Mutating a nanobody against a bacterial peptidase M24 domain-containing protein

Target sequence: MVDSRTQEIWNAVRDARDAAVTFLREQFELGGEVRGYEVDQVARALIVDRGYGEYFVHRTGHSMDIDLHGSGPNLDNLETRDDRLLVPGIGFSVEPGIYIPDEIGVRSEINVYWGPDGPEVSPRDIQQEIFLLMDV

Starting nanobody, numbered sequentially along its chain: DVQLVESGGGLVQPGGSLRLSCAASGDHSSSFLMGWYRQAPGKQRELVATIFFGPEPSYADSVKGRFTISRDNAKNTVYLQMNSLRPEDTAVYYCNALVSSRYYGAGFYWGQGTLVTVSS

This is the structural model for those sequences.
Amino acid sequence: MVDSRTQEIWNAVRDARDAAVTFLREQFELGGEVRGYEVDQVARALIVDRGYGEYFVHRTGHSMDIDLHGSGPNLDNLETRDDRLLVPGIGFSVEPGIYIPDEIGVRSEINVYWGPDGPEVSPRDIQQEIFLLMDV
Amino acid sequence: DVQLVESGGGLVQPGGSLRLSCAASGDHSSSFLMGWYRQAPGKQRELVATIFFGPEPSYADSVKGRFTISRDNAKNTVYLQMNSLRPEDTAVYYCNALVSSRYYGAGFYWGQGTLVTVSS
């Protein structure tokens, strides 16, 4: 049985991930430009609002290409304010996480392709609930 | 369900001031990105100002130095203080919010708008 605090932390991570995707979709529909730091602001602001901001200790995501870490814009307003535009044809991760020392760490990662018809998320079956891990 | 209600619009002379308010209501939800957009007759809706949950406001170039966005997180309310108003600021002003709810997920919500008329 997942306790209520663990569920709350997972919900914050899930909701931050989903808020970033919703922001990307809305900005595409409005014809607006999106910069990498803005996506981090969305995910980070949600986690701060839920009371876990000090435990979100990395950027929201990074650019991807043939190599795991690409040279394009990162979703970063933590270590660097990445103000480069998300341009069509790039991919990046969206992977907010909360890590409380000696207690719990939770992260959820999806990948987004910024396509000509809008952002495309993979995998299609995005994790919606936390799994209980059983010791074997 | 989330509802956004704007208020504070009206008729004002050039050089005057108005303060718009937008209250977000809804059970079990947080509005962590709120903003103001405006639409003049015959024009497209345009960004005026945005504010995240913390003090990180952003402004369109046309309003910098004249408009100030702020929020009261306890009231889930965003404000737009408009000073040194000009006739070109005449528009319907719309509030929006990016809201997250565990029942509805994340979504953008819009108010119905409040009219600001700046006339000499």

All the structures and outcomes here are computed rather than measured, so every statement about binding is a prediction.

1. We begin with L98→F in the binder's CDR3, and the modelled interface deteriorates. The leucine only grazes the target's A19, T22 and V42. A larger ring might fill that space, but this variant cannot be placed reliably on the target, so we keep the starting design as our working design.

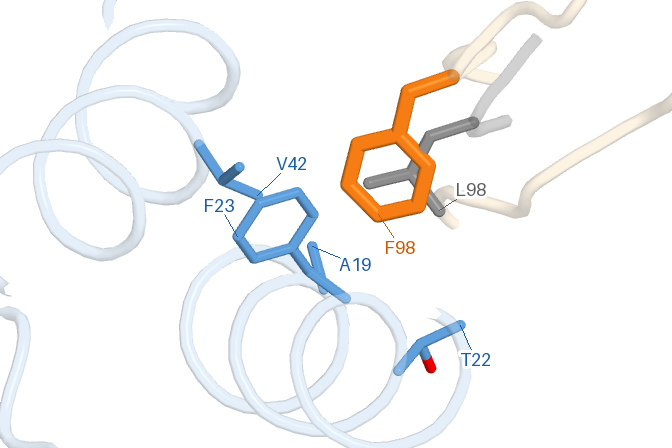
L98→F beside target A19, T22, F23 and V42, with the old side chain gray, the new one orange and the target's residues blue. Only one of the repeated predictions is pictured each time, with dashes for its possible hydrogen bonds; some don't hold up in repeat predictions, and the text doesn't count them.

2. With G107→R, also in CDR3, the modelled interaction gets stronger. Neither glycine nor arginine makes a lasting contact with the target, so the contacts do not explain the gain. Replacing a flexible glycine may restrain the loop. R107 joins the working design.

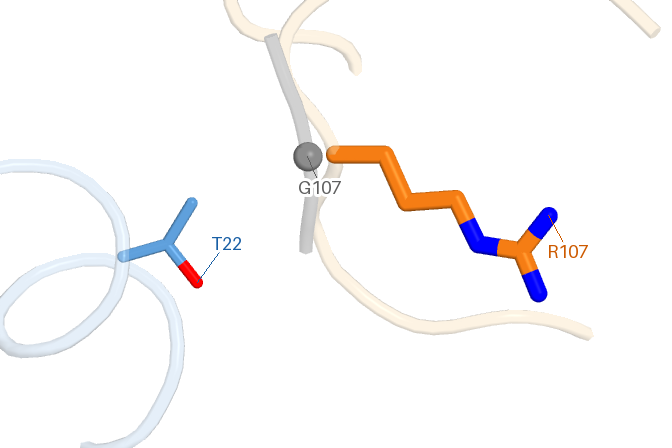
G107→R with target T22.

3. Next is S100→F in CDR3, and the modelled interface deteriorates sharply. The serine rests against target L46 and hydrogen-bonds to target R50. Phenylalanine removes the hydroxyl and adds considerable bulk, either of which could explain why no dependable binding pose emerges. Serine stays.

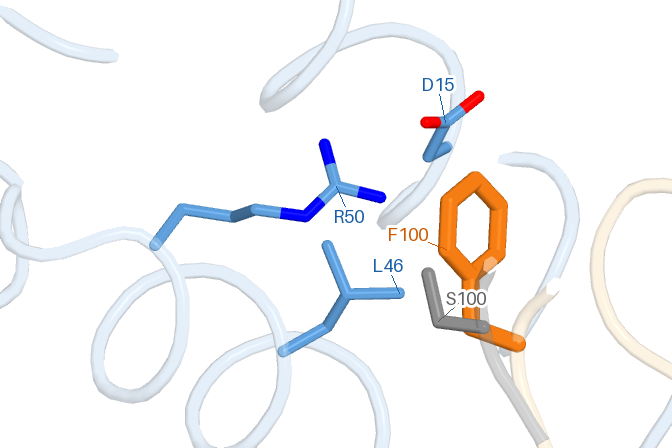
S100→F near target D15, L46 and R50.

4. This variant pairs F32→H in CDR1 with R102→G in CDR3. The modelled interaction gets much weaker. F32 covers the target's hydrophobic V42, A45 and L46, while R102 forms a salt bridge with target E8 and lies against target R50 despite their like charges. With both changed, the pose becomes uncertain and we cannot apportion blame. We keep neither.

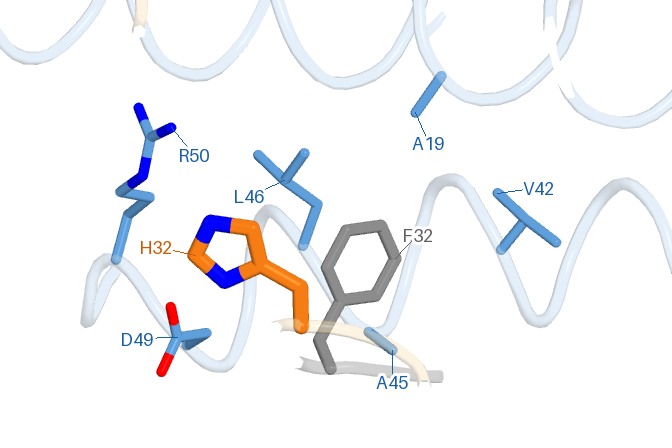
F32→H among target A19, V42, A45, L46, D49 and R50.

5. Now take S30→I in CDR1: the modelled interface deteriorates badly. Serine donates a hydrogen bond to target D49, which isoleucine's side chain cannot do. No reliable pose is found, suggesting that this carboxylate favors a small polar neighbor. We retain S30.

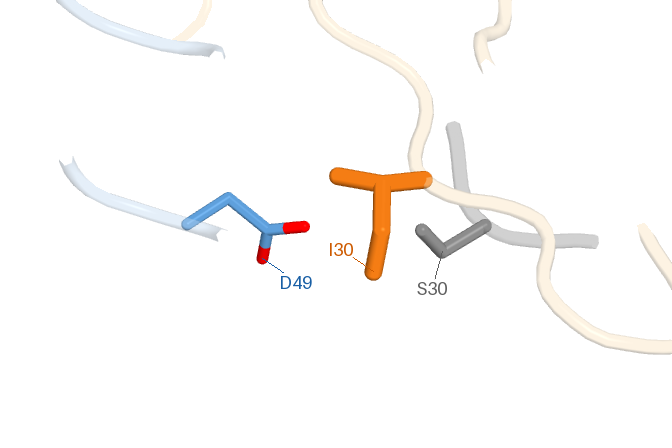
S30→I beside target D49.

6. Combining L33→F in CDR1 with L98→P in CDR3 makes the modelled interaction far weaker. L33 sits against target F23, and L98 brushes A19, T22 and V42. The ring could crowd the interface, or proline could distort the loop, but the variant has no trustworthy pose to examine. Both are dropped.

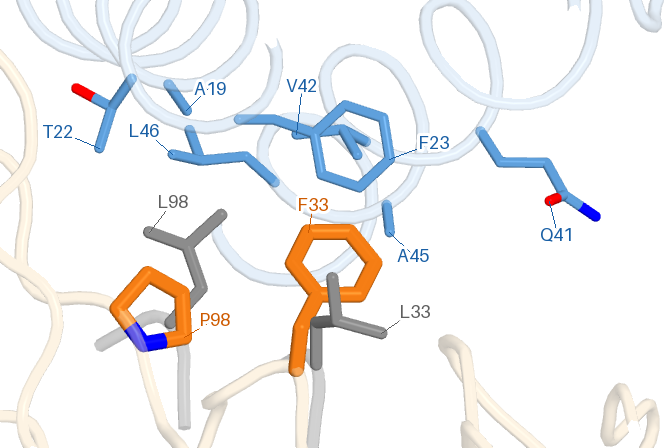
L33→F and L98→P laid onto the earlier design's pose, with target A19, T22, F23, Q41, V42, A45 and L46.

7. Here G54→D in CDR2 accompanies L98→F, and the modelled interface improves. Position 54 has no persistent target contact before or after. F98, however, settles against target A19, T22, F23 and V42, a largely nonpolar patch that suits its ring. Remember that L98→F alone did worse in the starting design. Now D54 and R107 are present too, so its value may depend on context. Both new mutations are carried forward.

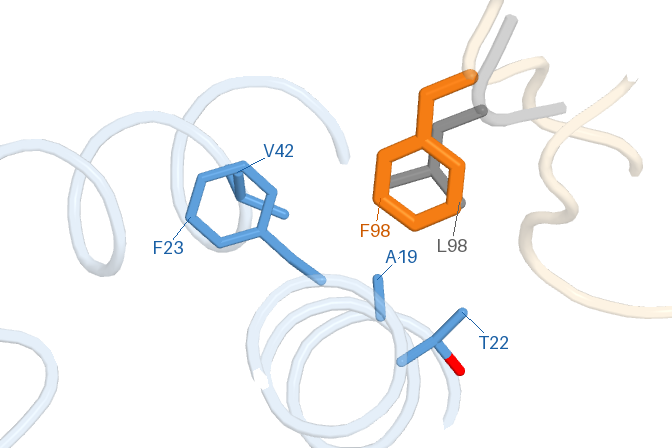
L98→F with target A19, T22, F23 and V42.

8. For Y103→R in CDR3, the modelled interaction gets much weaker. Neither residue holds a contact with the target, but the hydrogen bond from binder S101's backbone to target R50 disappears. The effect is presumably indirect, perhaps through the loop's shape or an extra positive charge next to binder R102. Tyrosine stays.

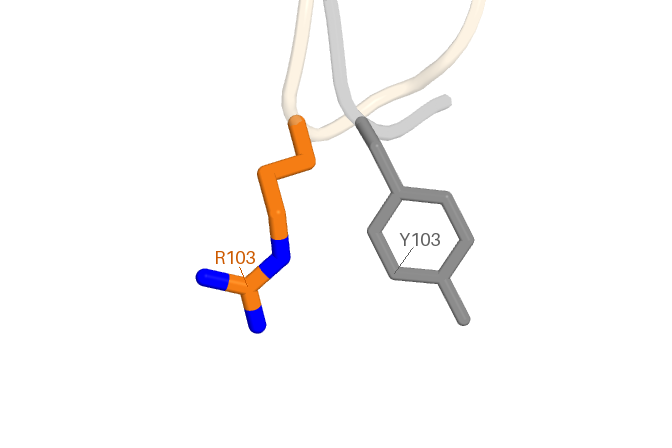
Y103→R, with no target residue close enough to be drawn.

9. Back in CDR1, we try F32→L, and the modelled interface improves. In the working design the phenylalanine touches target V42 and A45; leucine instead meets A45 and L46, and binder S100 gains a hydrogen bond to target D49. A smaller side chain that is still hydrophobic may let the neighboring loops seat better. We adopt L32.

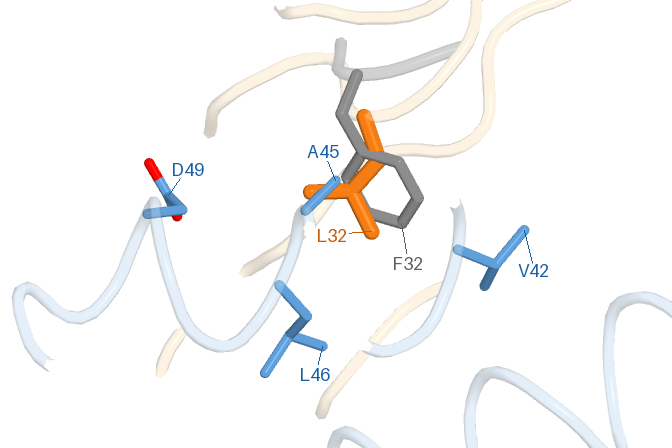
F32→L near target V42, A45, L46 and D49.

10. We return to S100→F in this new background. The modelled interaction gets far weaker. The ring reaches target D15 and L46, and binder A106 meets target A19, but the serine's bond to D49 is gone. Binder S101 and R102 also lose target R50, and binder F108 loses target T22. Bulk here appears to disturb much of CDR3, so S100 remains.

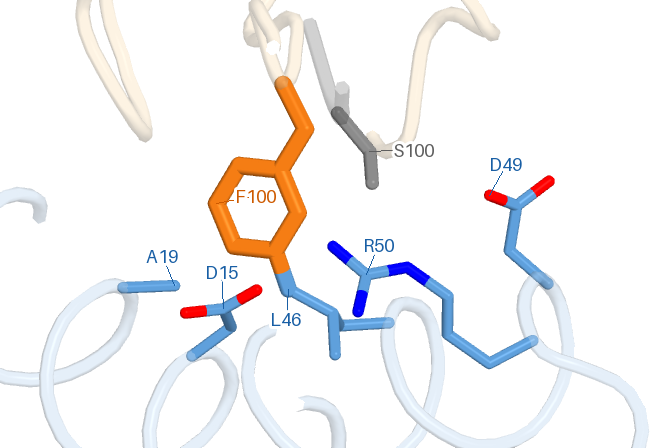
S100→F among target D15, A19, L46, D49 and R50.

11. With F52→M in CDR2, the modelled interface deteriorates greatly. The ring lies on target Q41 and V42, whereas methionine meets A45 and the whole pose shifts. New contacts form, including binder L33 with target Q41, but binder S30, L33 and Y37 lose target D49, F23 and L30, respectively. The rigid ring probably helps position the binder, and we keep it.

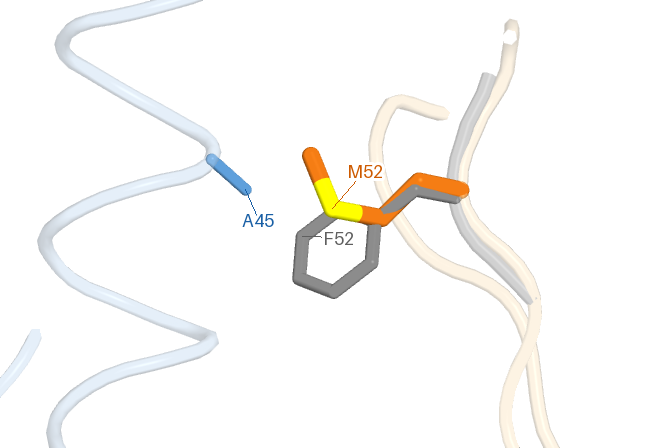
F52→M with target A45, the old binder laid onto the new pose.

12. Put L32→N in CDR1 together with F98→P in CDR3, and the modelled interaction becomes much weaker. L32 covers target A45 and L46, and F98 covers A19, T22 and V42. Both replacements give up hydrophobic surface, and proline also constrains the backbone. Either could account for the lack of a convincing pose, and neither is kept.

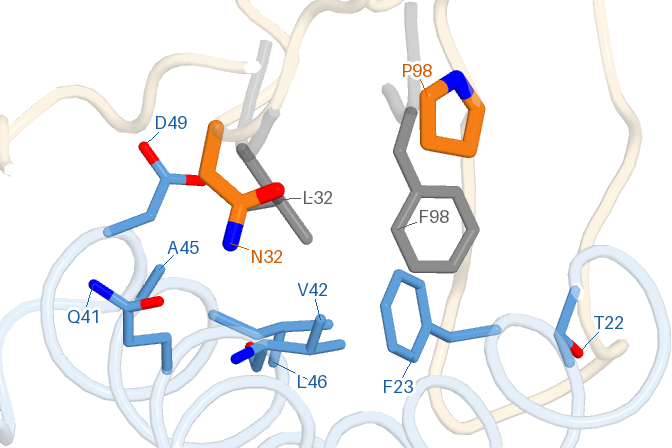
L32→N and F98→P laid onto the earlier design's pose, with target T22, F23, Q41, V42, A45, L46 and D49.

13. After G105→E in CDR3, the modelled interface deteriorates. Glycine skims target D15, L46 and R50, while glutamate brings its negative charge close to target D18, a plausible source of repulsion. Some nonpolar contacts appear elsewhere, but binder S100, Y37 and F108 lose target D49, L30 and T22, respectively. Glycine stays.

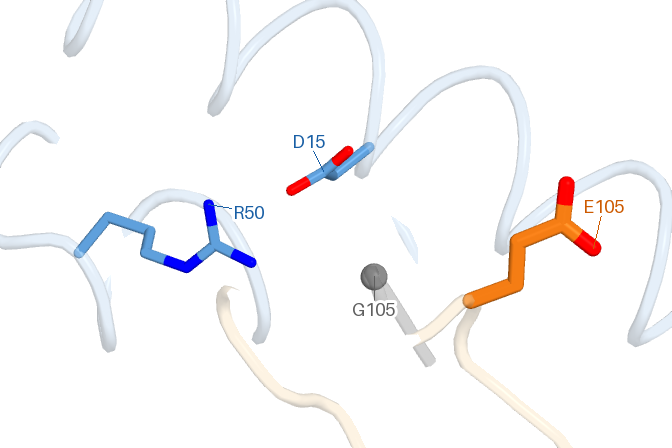
G105→E near target D15 and R50.

14. One position along, A106→Y makes the modelled interaction far weaker. Alanine lightly touches target A19, T22 and L46. Tyrosine presses against L46, but binder S30 and S100 lose their hydrogen bonds to target D49, and binder S101 loses its bond to R50. The large ring may wedge these partners apart. We retain alanine.

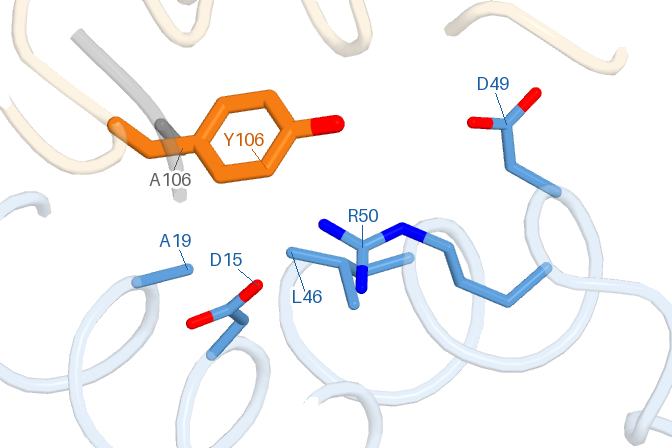
A106→Y among target D15, A19, L46, D49 and R50.

15. Now we pair L32→V in CDR1 with S100→T in CDR3, and the modelled interface deteriorates markedly. Valine retains target A45 but no longer reaches L46. Threonine touches L46 and preserves the bond to D49, while binder R102 stops lying against target R50. Even conservative changes can apparently upset this fit, though we cannot separate their effects. Both are discarded.

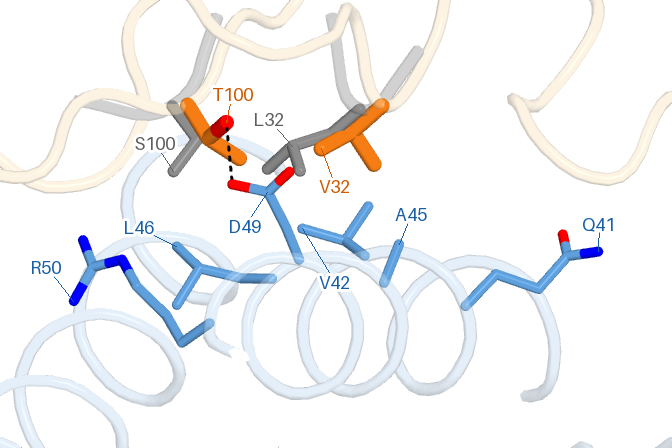
L32→V and S100→T with target Q41, V42, A45, L46, D49 and R50.

16. The next variant carries F98→V and G105→Y, both in CDR3. Its modelled interaction is much weaker. One mutation shrinks the side chain covering target A19, T22 and V42; the other adds bulk close to D15, L46 and R50. A gap or crowding could be responsible, but the pose is too uncertain to tell. The working design is unchanged.

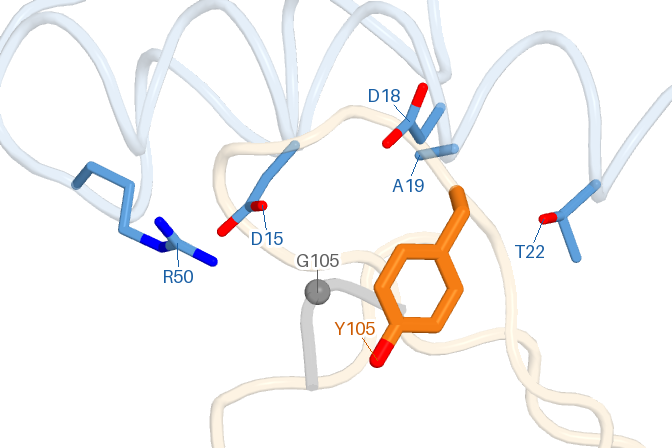
G105→Y laid onto the earlier design's pose, with target D15, D18, A19, T22 and R50.

17. With E56→Q in CDR2 and F108→Q in CDR3, the modelled interface deteriorates steeply. E56 hydrogen-bonds to target Q41 and forms a salt bridge with R81, whereas neutral Q56 merely grazes Q41 and N77. F108 spans target T22, F23 and E26, and Q108 keeps only E26. Binder S100 also switches its bond from target D49 to R50. Lost charge and lost aromatic surface could both matter, and we keep neither mutation.

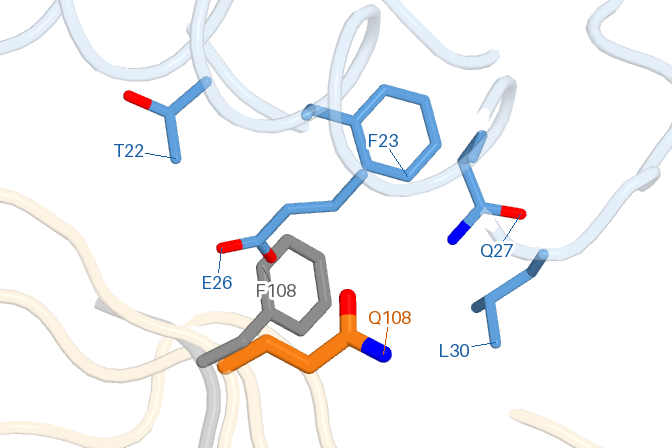
F108→Q near target T22, F23, E26, Q27 and L30.

18. For S58→L in CDR2, the modelled interaction is essentially unchanged. Serine has no regular contact, and leucine only brushes the target's Y37 and E38, probably burying too little surface to matter. We stay with serine.

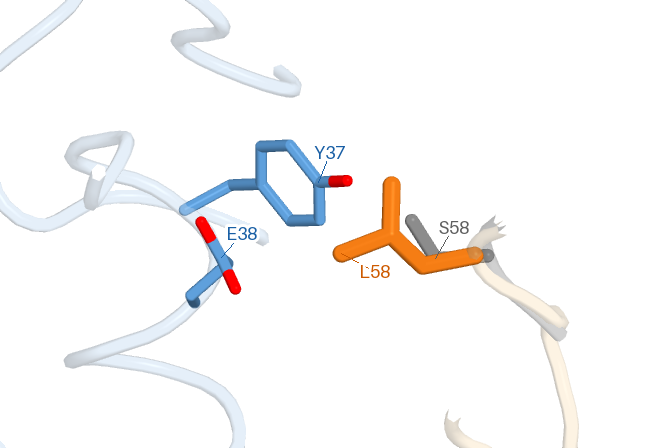
S58→L beside target Y37 and E38.

The best design overall therefore carries F32→L, G54→D, L98→F and G107→R. Its modelled interaction is far stronger than the starting design's, and its interface is predicted with confidence.

Final sequence: DVQLVESGGGLVQPGGSLRLSCAASGDHSSSLLMGWYRQAPGKQRELVATIFFDPEPSYADSVKGRFTISRDNAKNTVYLQMNSLRPEDTAVYYCNAFVSSRYYGARFYWGQGTLVTVSS

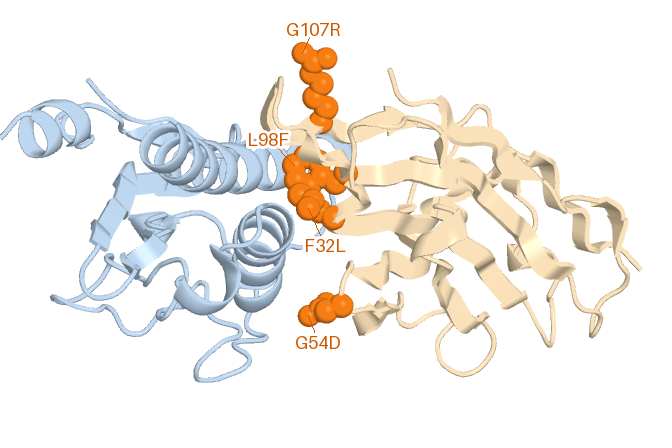
The final complex, with the target pale blue, the binder pale orange and side chains that differ from the start shown as orange spheres.

So what does this target want? The predictions favor hydrophobic side chains fitted to its helical face: binder L32 against A45 and L46, L33 against F23, F52 against Q41 and V42, F98 against A19, T22 and V42, and F108 against T22, F23 and E26. The framework extends this surface, with binder Y37 and W110 on target L30 and W110 hydrogen-bonded to E26.

Around that core, the predictions favor matched polar partners. The small serines at binder positions 30 and 100 hydrogen-bond to target D49, and the backbone of binder S101 bonds to R50. Binder E56 and R102 supply opposite charges for target R81 and E8, although neither was mutated alone. Binder D54 and R107 accompany the gains without steady contacts of their own.

They disfavor a hydrophobic residue at binder position 30, methionine at 52, bulky rings at 100 or 106, arginine at 103, and a negative charge at 105 near target D18. Above all, they favor additions that preserve the hydrogen bonds to target D49 and R50, since new hydrophobic contacts repeatedly fail to make up for variants losing them.